Substitutions in a nanobody against a Kiloniellaceae helix-turn-helix protein

The target was a helix-turn-helix protein from Kiloniellaceae, or possibly one domain of it: MSDTMGARIEQARLAKGLNVTQLSRRIAVKPTTLKNWESDRSEPRANKMAMVAGVLGVSVQWLLEGGEELPSYEEQLPGSVRIAKKLELALALQQRLSQILFELESDVARMQHDWAEEVSVN

The starting nanobody, numbered sequentially rather than by an antibody scheme, was: QVQLQESGGGLVQAGGSLRLSCAASGTTTSGYAMGWYRQAPGKEREFVATITNRGRIYYADSVKGRFTISRDNAKNTVYLQMNSLKPEDTAVYYCAVNDDDGDSGFYWGQGTQVTVSS

Here is the predicted structure of the unmutated complex.
């Protein structure tokens, strides 16, 4: 049984047959970032932890706490149910991304307004 | 280019032992994780054991306490000692080598059949 979150990430990655480059691409981090997580030099933030768990087919709870790994509920389900659960997750992530893009657009508009105000002031 | 050659498979009675070997050629493997995966008929390939370049060892829960992985870096070879074999261990066993920085992912061997009779 692995003692740390980093070791559990490494174990689950290797169990999936993924190298560091493959997993890091799927979760949109640099390979060095993933290596740092696996060597316990740093920890993923909550959103990245959810992505790691999803890609590796483990629970966030198992990543955080360890314990006996049971087969994921997704792996035991019929294929149509597994696809439906993946779609549900994808839609939730799309909603979060839309929220982030909206906030970013608002921040850019504020910066552009501040810039324009600065330039036009006397 | 890495090439992998497994050996040591065969037919064994339940409770028996086998030792698998996998020799790698085409590069030194001291910087790589090496491991074993297996695939039973009609099932997906599953993880069995791995030993990392830093010496960490991981086992699937189904084989813990019965299987032991080791490596000899001088021979570029990984071994799997399988004790207390059960019929459910029957599968084709594949050697794999993993370069963390490689674009290709895992390099796989051709596989060796292990059959455990009751």
């Amino acid at each position: 049984m692995s003692d740390t979150m980093g070791a559990r990430i490494e174990q689950a990655r290797l169990a999936k047959g993924l190298n560091v480059t493959q997993l890091s691409r799927r979760i949109a981090v640099k390979p060095t970032t993933l290596k740092n997580w696996e060597s316990d030099r740093s920890e993923p933030r909550a959103n990245k932890m959810a992505m790691v768990a999803g890609v590796l087919g483990v629970s966030v709870q198992w990543l955080l706490e360890g314990g006996e790994e049971l087969p994921s509920y997704e792996e035991q389900l019929p294929g149509s149910v597994r696809i439906a659960k993946k779609l549900e997750l994808a839609l939730a992530l799309q909603q979060r991304l839309s929220q982030i893009l909206f906030e970013l657009e608002s921040d850019v508009a504020r910066m552009q307004h501040d810039w324009a105000e600065e330039v036009s002031v006397n | 280019q890495v090439q992998l050659q497994e050996s040591g498979g065969g037919l064994v009675q339940a409770g028996g032992s086998l030792r698998l070997s996998c020799a790698a050629s085409g590069t030194t493997t001291s910087g790589y994780a090496m491991g074993w995966y297996r695939q039973a008929p009609g099932k997906e390939r599953e993880f069995v054991a791995t030993i990392t370049n830093r010496g960490r060892i991981y086992y699937a829960d189904s084989v813990k306490g019965r299987f032991t992985i080791s490596r000899d870096n001088a021979k570029n070879t990984v071994y799997l000692q399988m004790n207390s074999l059960k019929p459910e261990d029957t599968a084709v066993y594949y050697c794999a080598v993993n370069d963390d920085d490689g674009d290709s992912g895992f390099y796989w061997g051709q596989g060796t059949q292990v059959t455990v009779s009751s």

Every structure and effect on binding here was computed by a prediction model, not measured.

In the first step, Tyr58Thr with Asp103Glu seemed to diminish predicted affinity sharply. The binder's Tyr58, in CDR2, had rested against the target's Ala7, Glu10, Gln11 and Leu14, hydrogen bonding to Glu10 and the Ala7 backbone. Asp103, in CDR3, had formed a salt bridge with target Arg25. The variant could not be placed reliably. Threonine was probably too small to cover that helix, although the two substitutions were not separated.

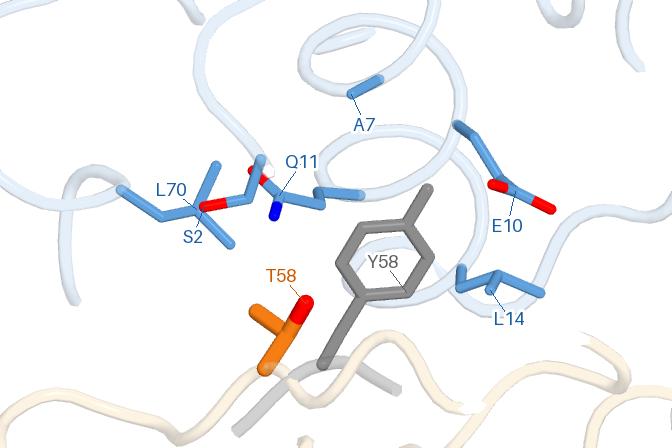
Tyr58Thr, with the old side chain in gray, the new one in orange and target residues including Ala7, Glu10, Gln11 and Leu14 in blue. In every panel, a dashed line is a polar contact in that particular model; the text counts only contacts that most of the models share.

Against the incumbent, still the starting design, Asp100Asn likely lost on predicted binding. This CDR3 aspartate had paired with the target's Arg13, touched Val20 and bonded through its backbone to Thr21. No dependable binding geometry emerged for the variant. Asparagine has a similar shape but is neutral, suggesting that the charge mattered.

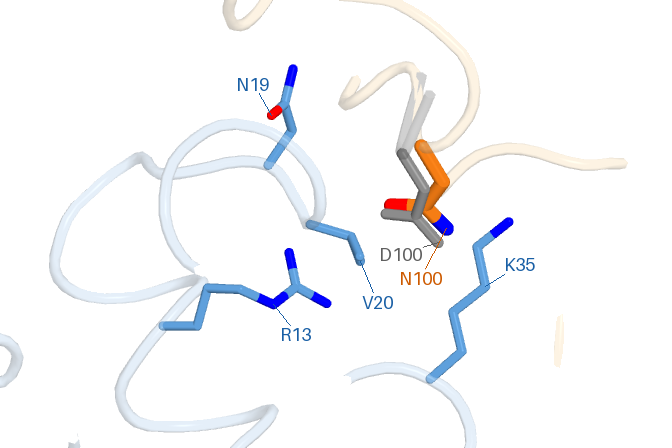
Asp100Asn beside target Arg13, Asn19, Val20 and Lys35.

The next step tried Asp100Asn with Gly102Lys; binding dropped, per the model. A hydrogen bond replaced the salt bridge to target Arg13. Gly102, also in CDR3, had made a backbone hydrogen bond to target Asn19, whereas lysine only grazed target Lys35. Both changes made the loop less negative near basic target residues, a plausible disadvantage.

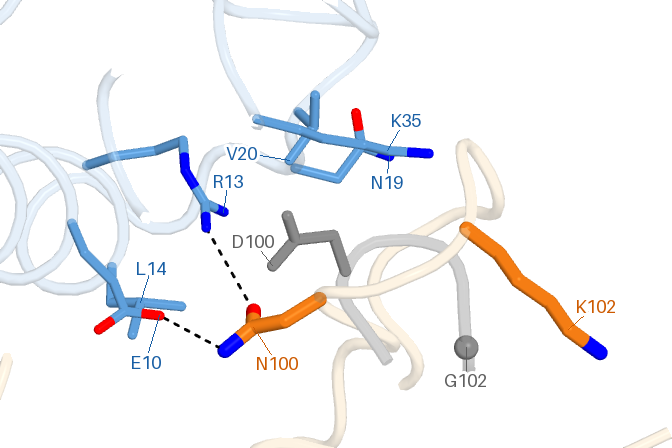
Asp100Asn and Gly102Lys near target Arg13, Asn19, Val20 and Lys35.

Thr50Ile, Asp99Asn and Phe106Asn together seemed to enhance predicted affinity, and this design became the incumbent. In CDR2, Ile50 met the target's Leu14 as threonine had, but with a more hydrophobic side chain. In CDR3, Asn99 kept the backbone bond to target Asn19, while Asn106 touched only target Gly17, where phenylalanine had also reached Leu18 and Asn19. The binder's Ala33 and Asn98 gained contact with Leu14, and Asn98 bonded to the Leu18 backbone, though Asp100 lost its salt bridge to Arg13. Better enclosure of Leu14 may explain the gain, but no single substitution could be credited.

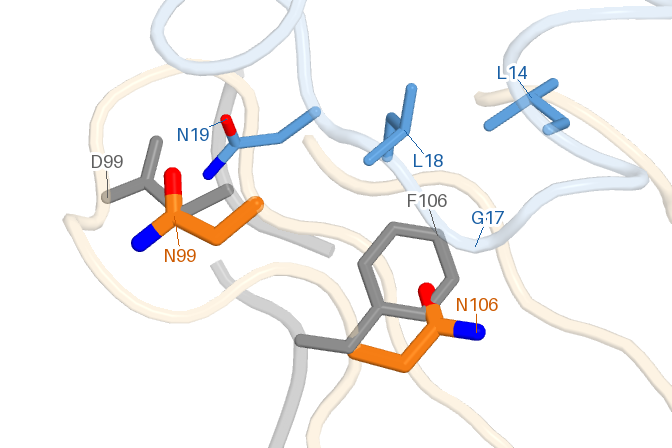
Phe106Asn and Asp99Asn with target Leu14, Gly17, Leu18 and Asn19.

Against the new incumbent, Arg54Leu, Tyr58Arg and Asn98Tyr were predicted to lose heavily on binding. They removed a CDR2 salt bridge to the target's Glu10, the ring lying along its helix, and the small CDR3 amide that contacted its Leu14, Leu18 and Asn19. The model found no convincing complex, and any of these losses could have contributed.

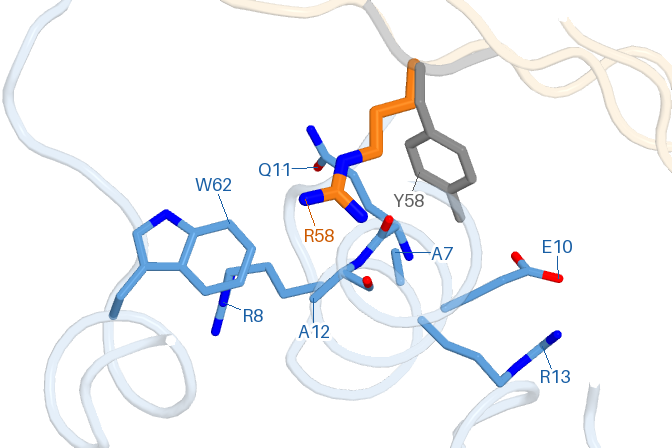
Tyr58Arg laid onto the earlier design's pose, near target Ala7, Glu10 and Gln11.

Ile50Met was tried alone; binding rose, per the model, and methionine was carried forward. Both residues lay against the target's Leu14, so the longer, unbranched chain may simply have fitted that leucine better. Elsewhere, the binder's Asn98 gained a hydrogen bond to target Arg13, while Asp101 lost its salt bridge to target Lys35.

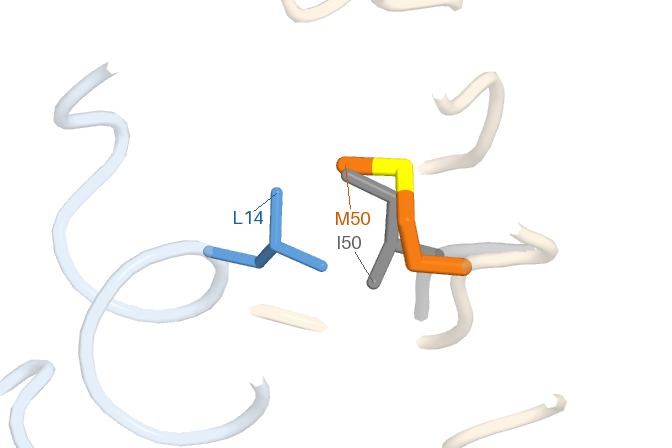
Ile50Met beside target Leu14.

On this background, Asp100Asn seemed to diminish predicted affinity. The aspartate had by now formed a salt bridge with the target's Lys35. Asparagine preserved the contacts with target Val20 and Thr21 but let go of the lysine, again pointing to charge.

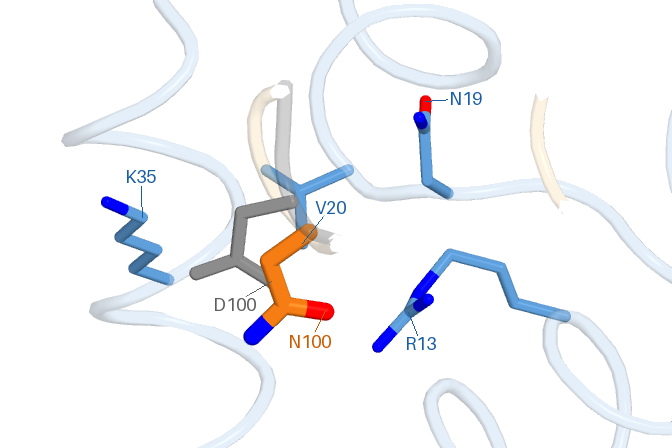
Asp100Asn with target Arg13, Asn19, Val20 and Lys35.

Against the incumbent, Asn99Asp with Asp103Glu likely won on predicted binding, and both were kept. Position 99, restored to aspartate, retained its backbone bond to the target's Asn19. Asp103 had made a backbone bond to target Gln22, whereas Glu103 had no lasting partner. These contacts did not explain the gain, though the extra negative charge in CDR3 may have helped.

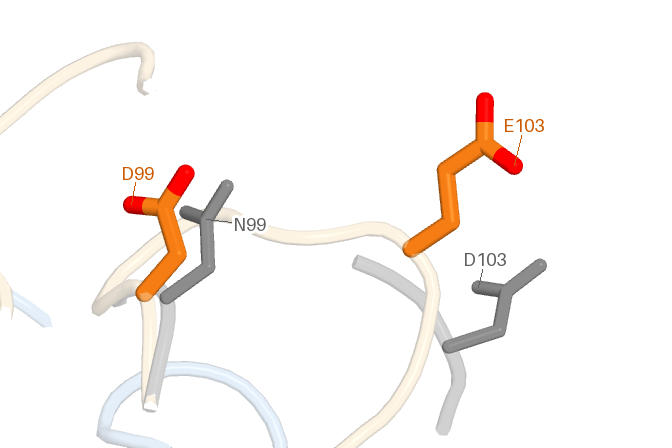
Asn99Asp and Asp103Glu, with no target residue close enough to be drawn.

Met50Ile was tried with Asp100Asn; binding dropped steeply, per the model. Isoleucine still reached the target's Leu14, but CDR3 rearranged its contacts. Asn100 bonded to target Arg13 and the Val20 backbone, leaving Thr21 and Lys35, and the binder's Asn98 lost its own bond to Arg13. The new bonds apparently did not compensate.

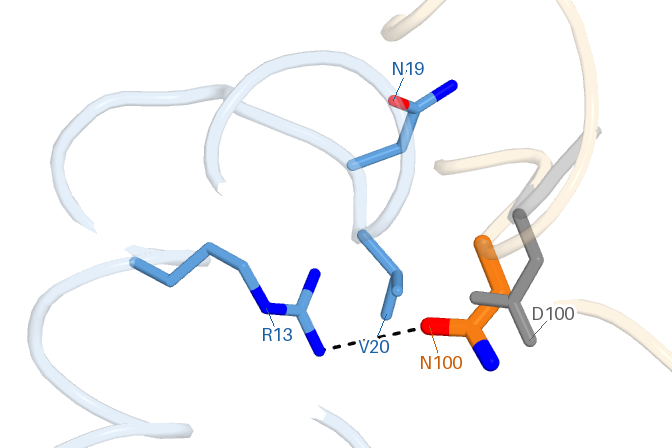
Asp100Asn near target Arg13, Asn19 and Val20, with the old binder laid onto the new pose.

Asp100Asn by itself seemed to diminish predicted affinity. Asparagine held on to the target's Val20 and Thr21 and added a backbone bond to Val20, but lost touch with Lys35. The incumbent had no salt bridge here, so any benefit of the charge was presumably longer in range. The milder loss suggested that Ile50 had added to the preceding one.

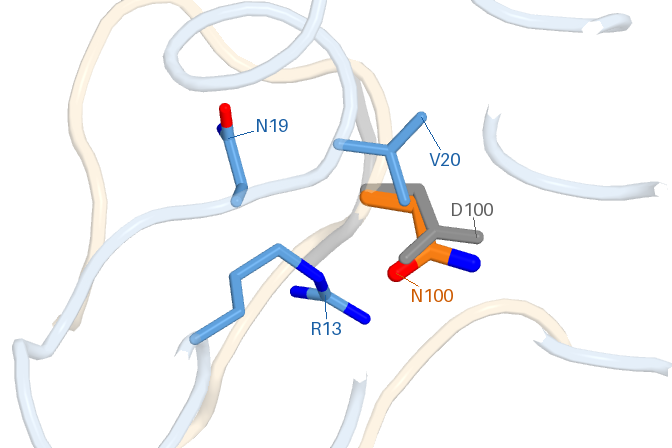
Asp100Asn by target Arg13, Asn19 and Val20, with the old binder overlaid on the new pose.

Against the incumbent, Met50Thr with Gly102Lys was expected to lose by a wide margin. Thr50 still touched the target's Leu14, and Lys102 kept the backbone bond to target Asn19. However, the binder's Ala33 came away from Leu14 and Tyr58 from target Ala7. Looser packing may have outweighed a new salt bridge between Glu103 and target Arg25.

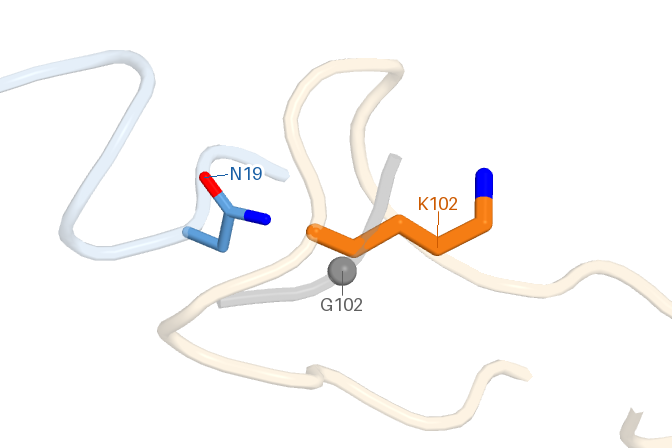
Gly102Lys beside target Asn19.

Another step tried Met50Thr with Asp100Asn; modelled binding fell sharply. Thr50 remained on the target's Leu14 and Asn100 on its Val20 and Thr21, but the Lys35 contact disappeared and the nanobody shifted position. Less hydrophobic bulk and less charge may have compounded each other.

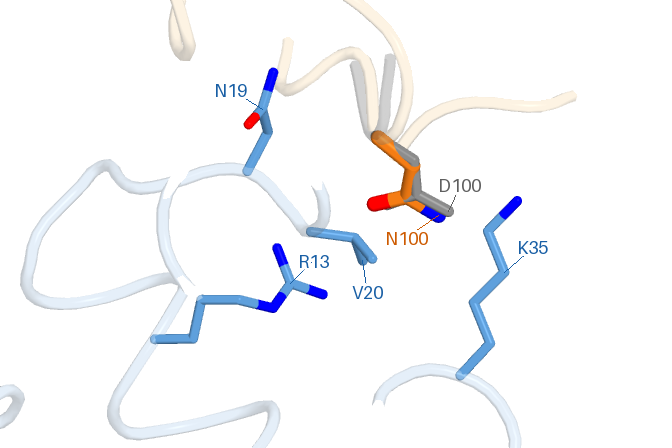
Asp100Asn among target Arg13, Asn19, Val20 and Lys35, with the old binder laid onto the new pose.

Asp101Gln with Asn106Ser seemed to diminish predicted affinity greatly. Position 101 in CDR3 only brushed the target before and after. Ser106 exchanged packing against target Gly17 for a bond to its backbone, and the binder's Asp100 lost contact with target Lys35. Such small changes hardly accounted for the size of the loss, although another negative charge had been removed.

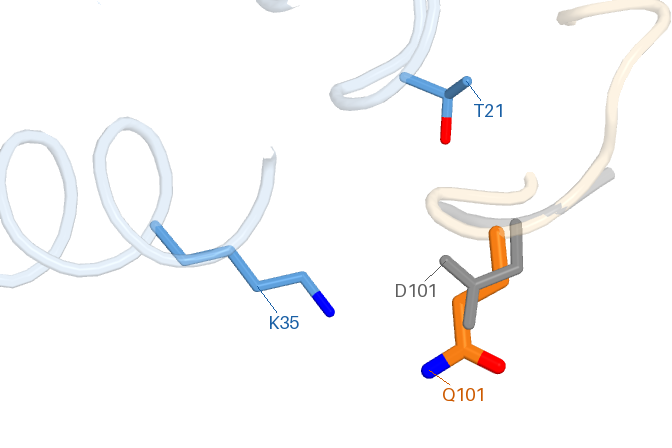
Asp101Gln near target Thr21 and Lys35, with the old binder overlaid on the new pose.

Against the incumbent, Asp100Asn, Gly102Lys and Ser104Asp likely lost heavily on computed binding. Asn100 gave up the target's Lys35, while Lys102 kept the backbone bond to target Asn19. Ser104 had also bonded to Asn19 through its backbone, but aspartate merely skimmed target Gln22. The binder's Ala33 and Asn106 lost their packing too. A new acid elsewhere in CDR3 thus did not rescue the other two changes.

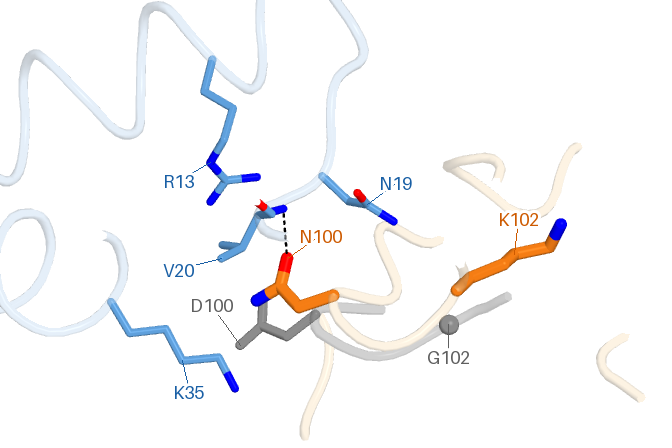
Asp100Asn and Gly102Lys near target Arg13, Asn19, Val20 and Lys35, with the old binder laid onto the new pose.

Met50Thr was tried alone; binding dropped, per the model. Both residues contacted the target's Leu14, so the partner alone did not explain the difference. Threonine, like isoleucine, branches close to the backbone, and probably conformed to the leucine less well than methionine.

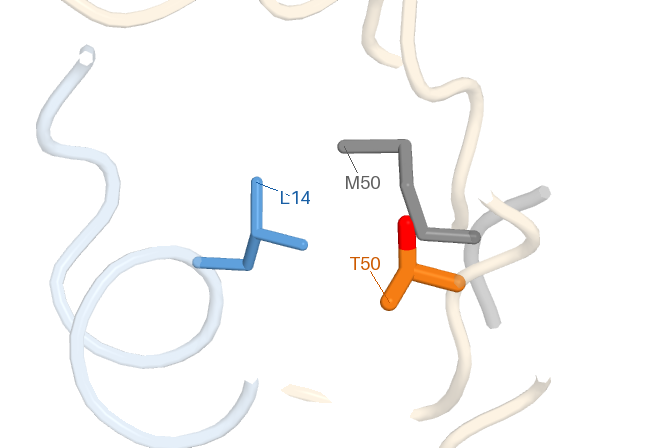
Met50Thr beside target Leu14.

Thr52Ala with Asp99Trp seemed to weaken predicted affinity. In CDR2, Thr52 had made glancing contact with the target's Glu10 and Leu14, and alanine grazed only Glu10. Trp99 forfeited the backbone bond to target Asn19 and found little to lean on, while Asp100 and Asn106 parted from target Val20 and Gly17, respectively. The bulky ring may have disturbed the loop.

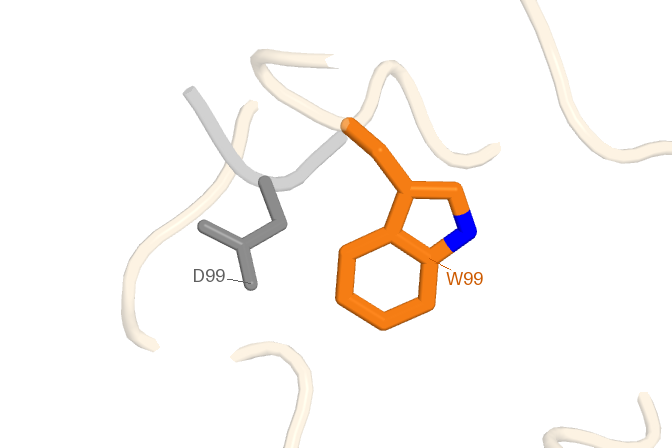
Asp99Trp, with no target residue near enough to be drawn.

Against the incumbent, Met50Thr with Gly105Tyr was predicted to lose by a large margin. Met50 had covered the target's Leu14, and Gly105 in CDR3 had lain just within reach of its Gly17, Asn19 and Gln22. The variant had no reliable placement. Because Met50Thr alone had cost less, tyrosine probably added to the damage, perhaps by crowding or stiffening the loop.

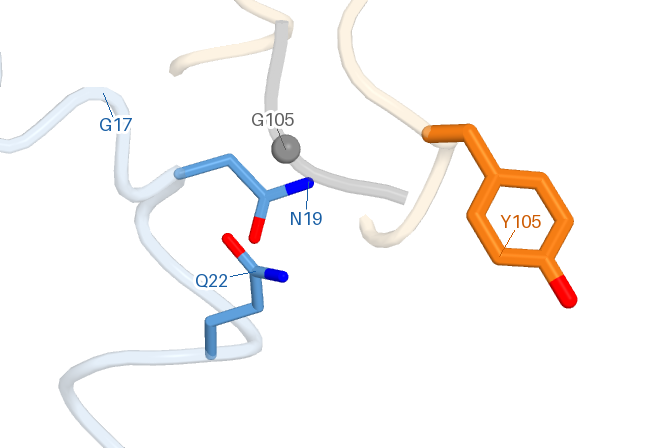
Gly105Tyr laid onto the earlier design's pose, near target Gly17, Asn19 and Gln22.

Tyr58Ile was tried with Gly105Leu; binding dropped steeply, per the model, which could not settle on a complex. Isoleucine could supply neither the broad ring against the target's helix nor the side-chain bond to its Glu10, and leucine added bulk where glycine had only skimmed the target. Either could have been responsible.

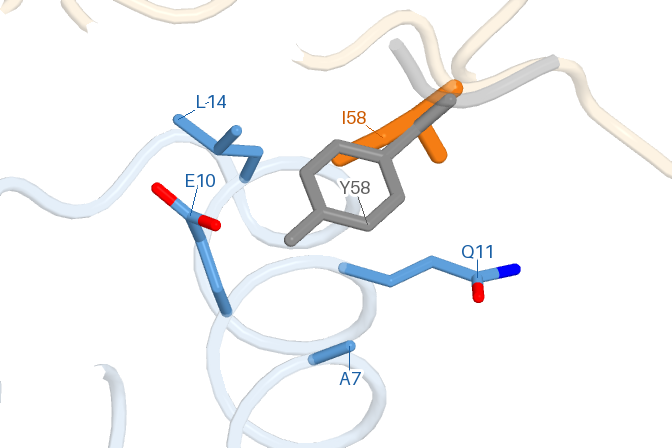
Tyr58Ile with target Ala7, Glu10, Gln11 and Leu14.

The best design came from the eighth step and differed from the start by Thr50Met, Asp103Glu and Phe106Asn. It was predicted to bind far better than the start, with moderate confidence in the modelled interface. Its sequence was: QVQLQESGGGLVQAGGSLRLSCAASGTTTSGYAMGWYRQAPGKEREFVAMITNRGRIYYADSVKGRFTISRDNAKNTVYLQMNSLKPEDTAVYYCAVNDDDGESGNYWGQGTQVTVSS

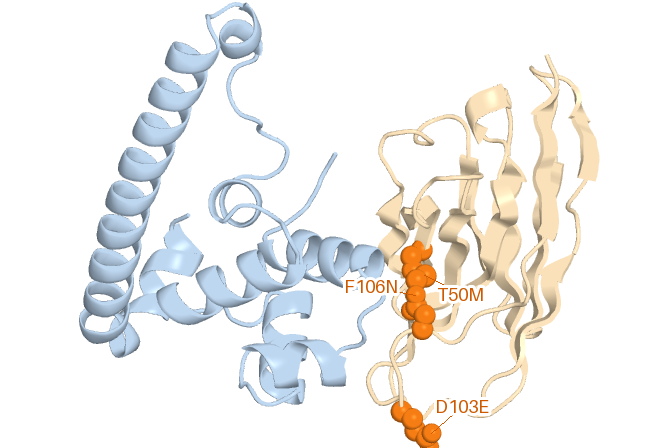
The final complex, with the target in pale blue, the binder in pale orange and the side chains that differ from the start as orange spheres.

The predictions favored a binder that surrounded the target's Leu14, using Ala33, Met50, Tyr58 and Asn98. Position 50 gave the cleanest evidence for fit, with flexible, hydrophobic methionine preferred over isoleucine and threonine. Along the same helix, framework Tyr37 bonded to the Leu14 backbone and Phe47 covered target Ala15, while the binder's Arg56 paired with target Glu10 and Asp40. Tyrosine looked worth keeping at 58, although its replacements all came with other substitutions.

In CDR3, the predictions favored an acidic loop with aspartate at 100, its backbone bonded to target Thr21, and with the backbones of Asp99, Gly102 and Ser104 holding target Asn19. They consistently disfavored asparagine at 100. On the less direct evidence of combined substitutions, they also argued against lysine at 102, removing the charge at 101, and bulky side chains at 99 or 105.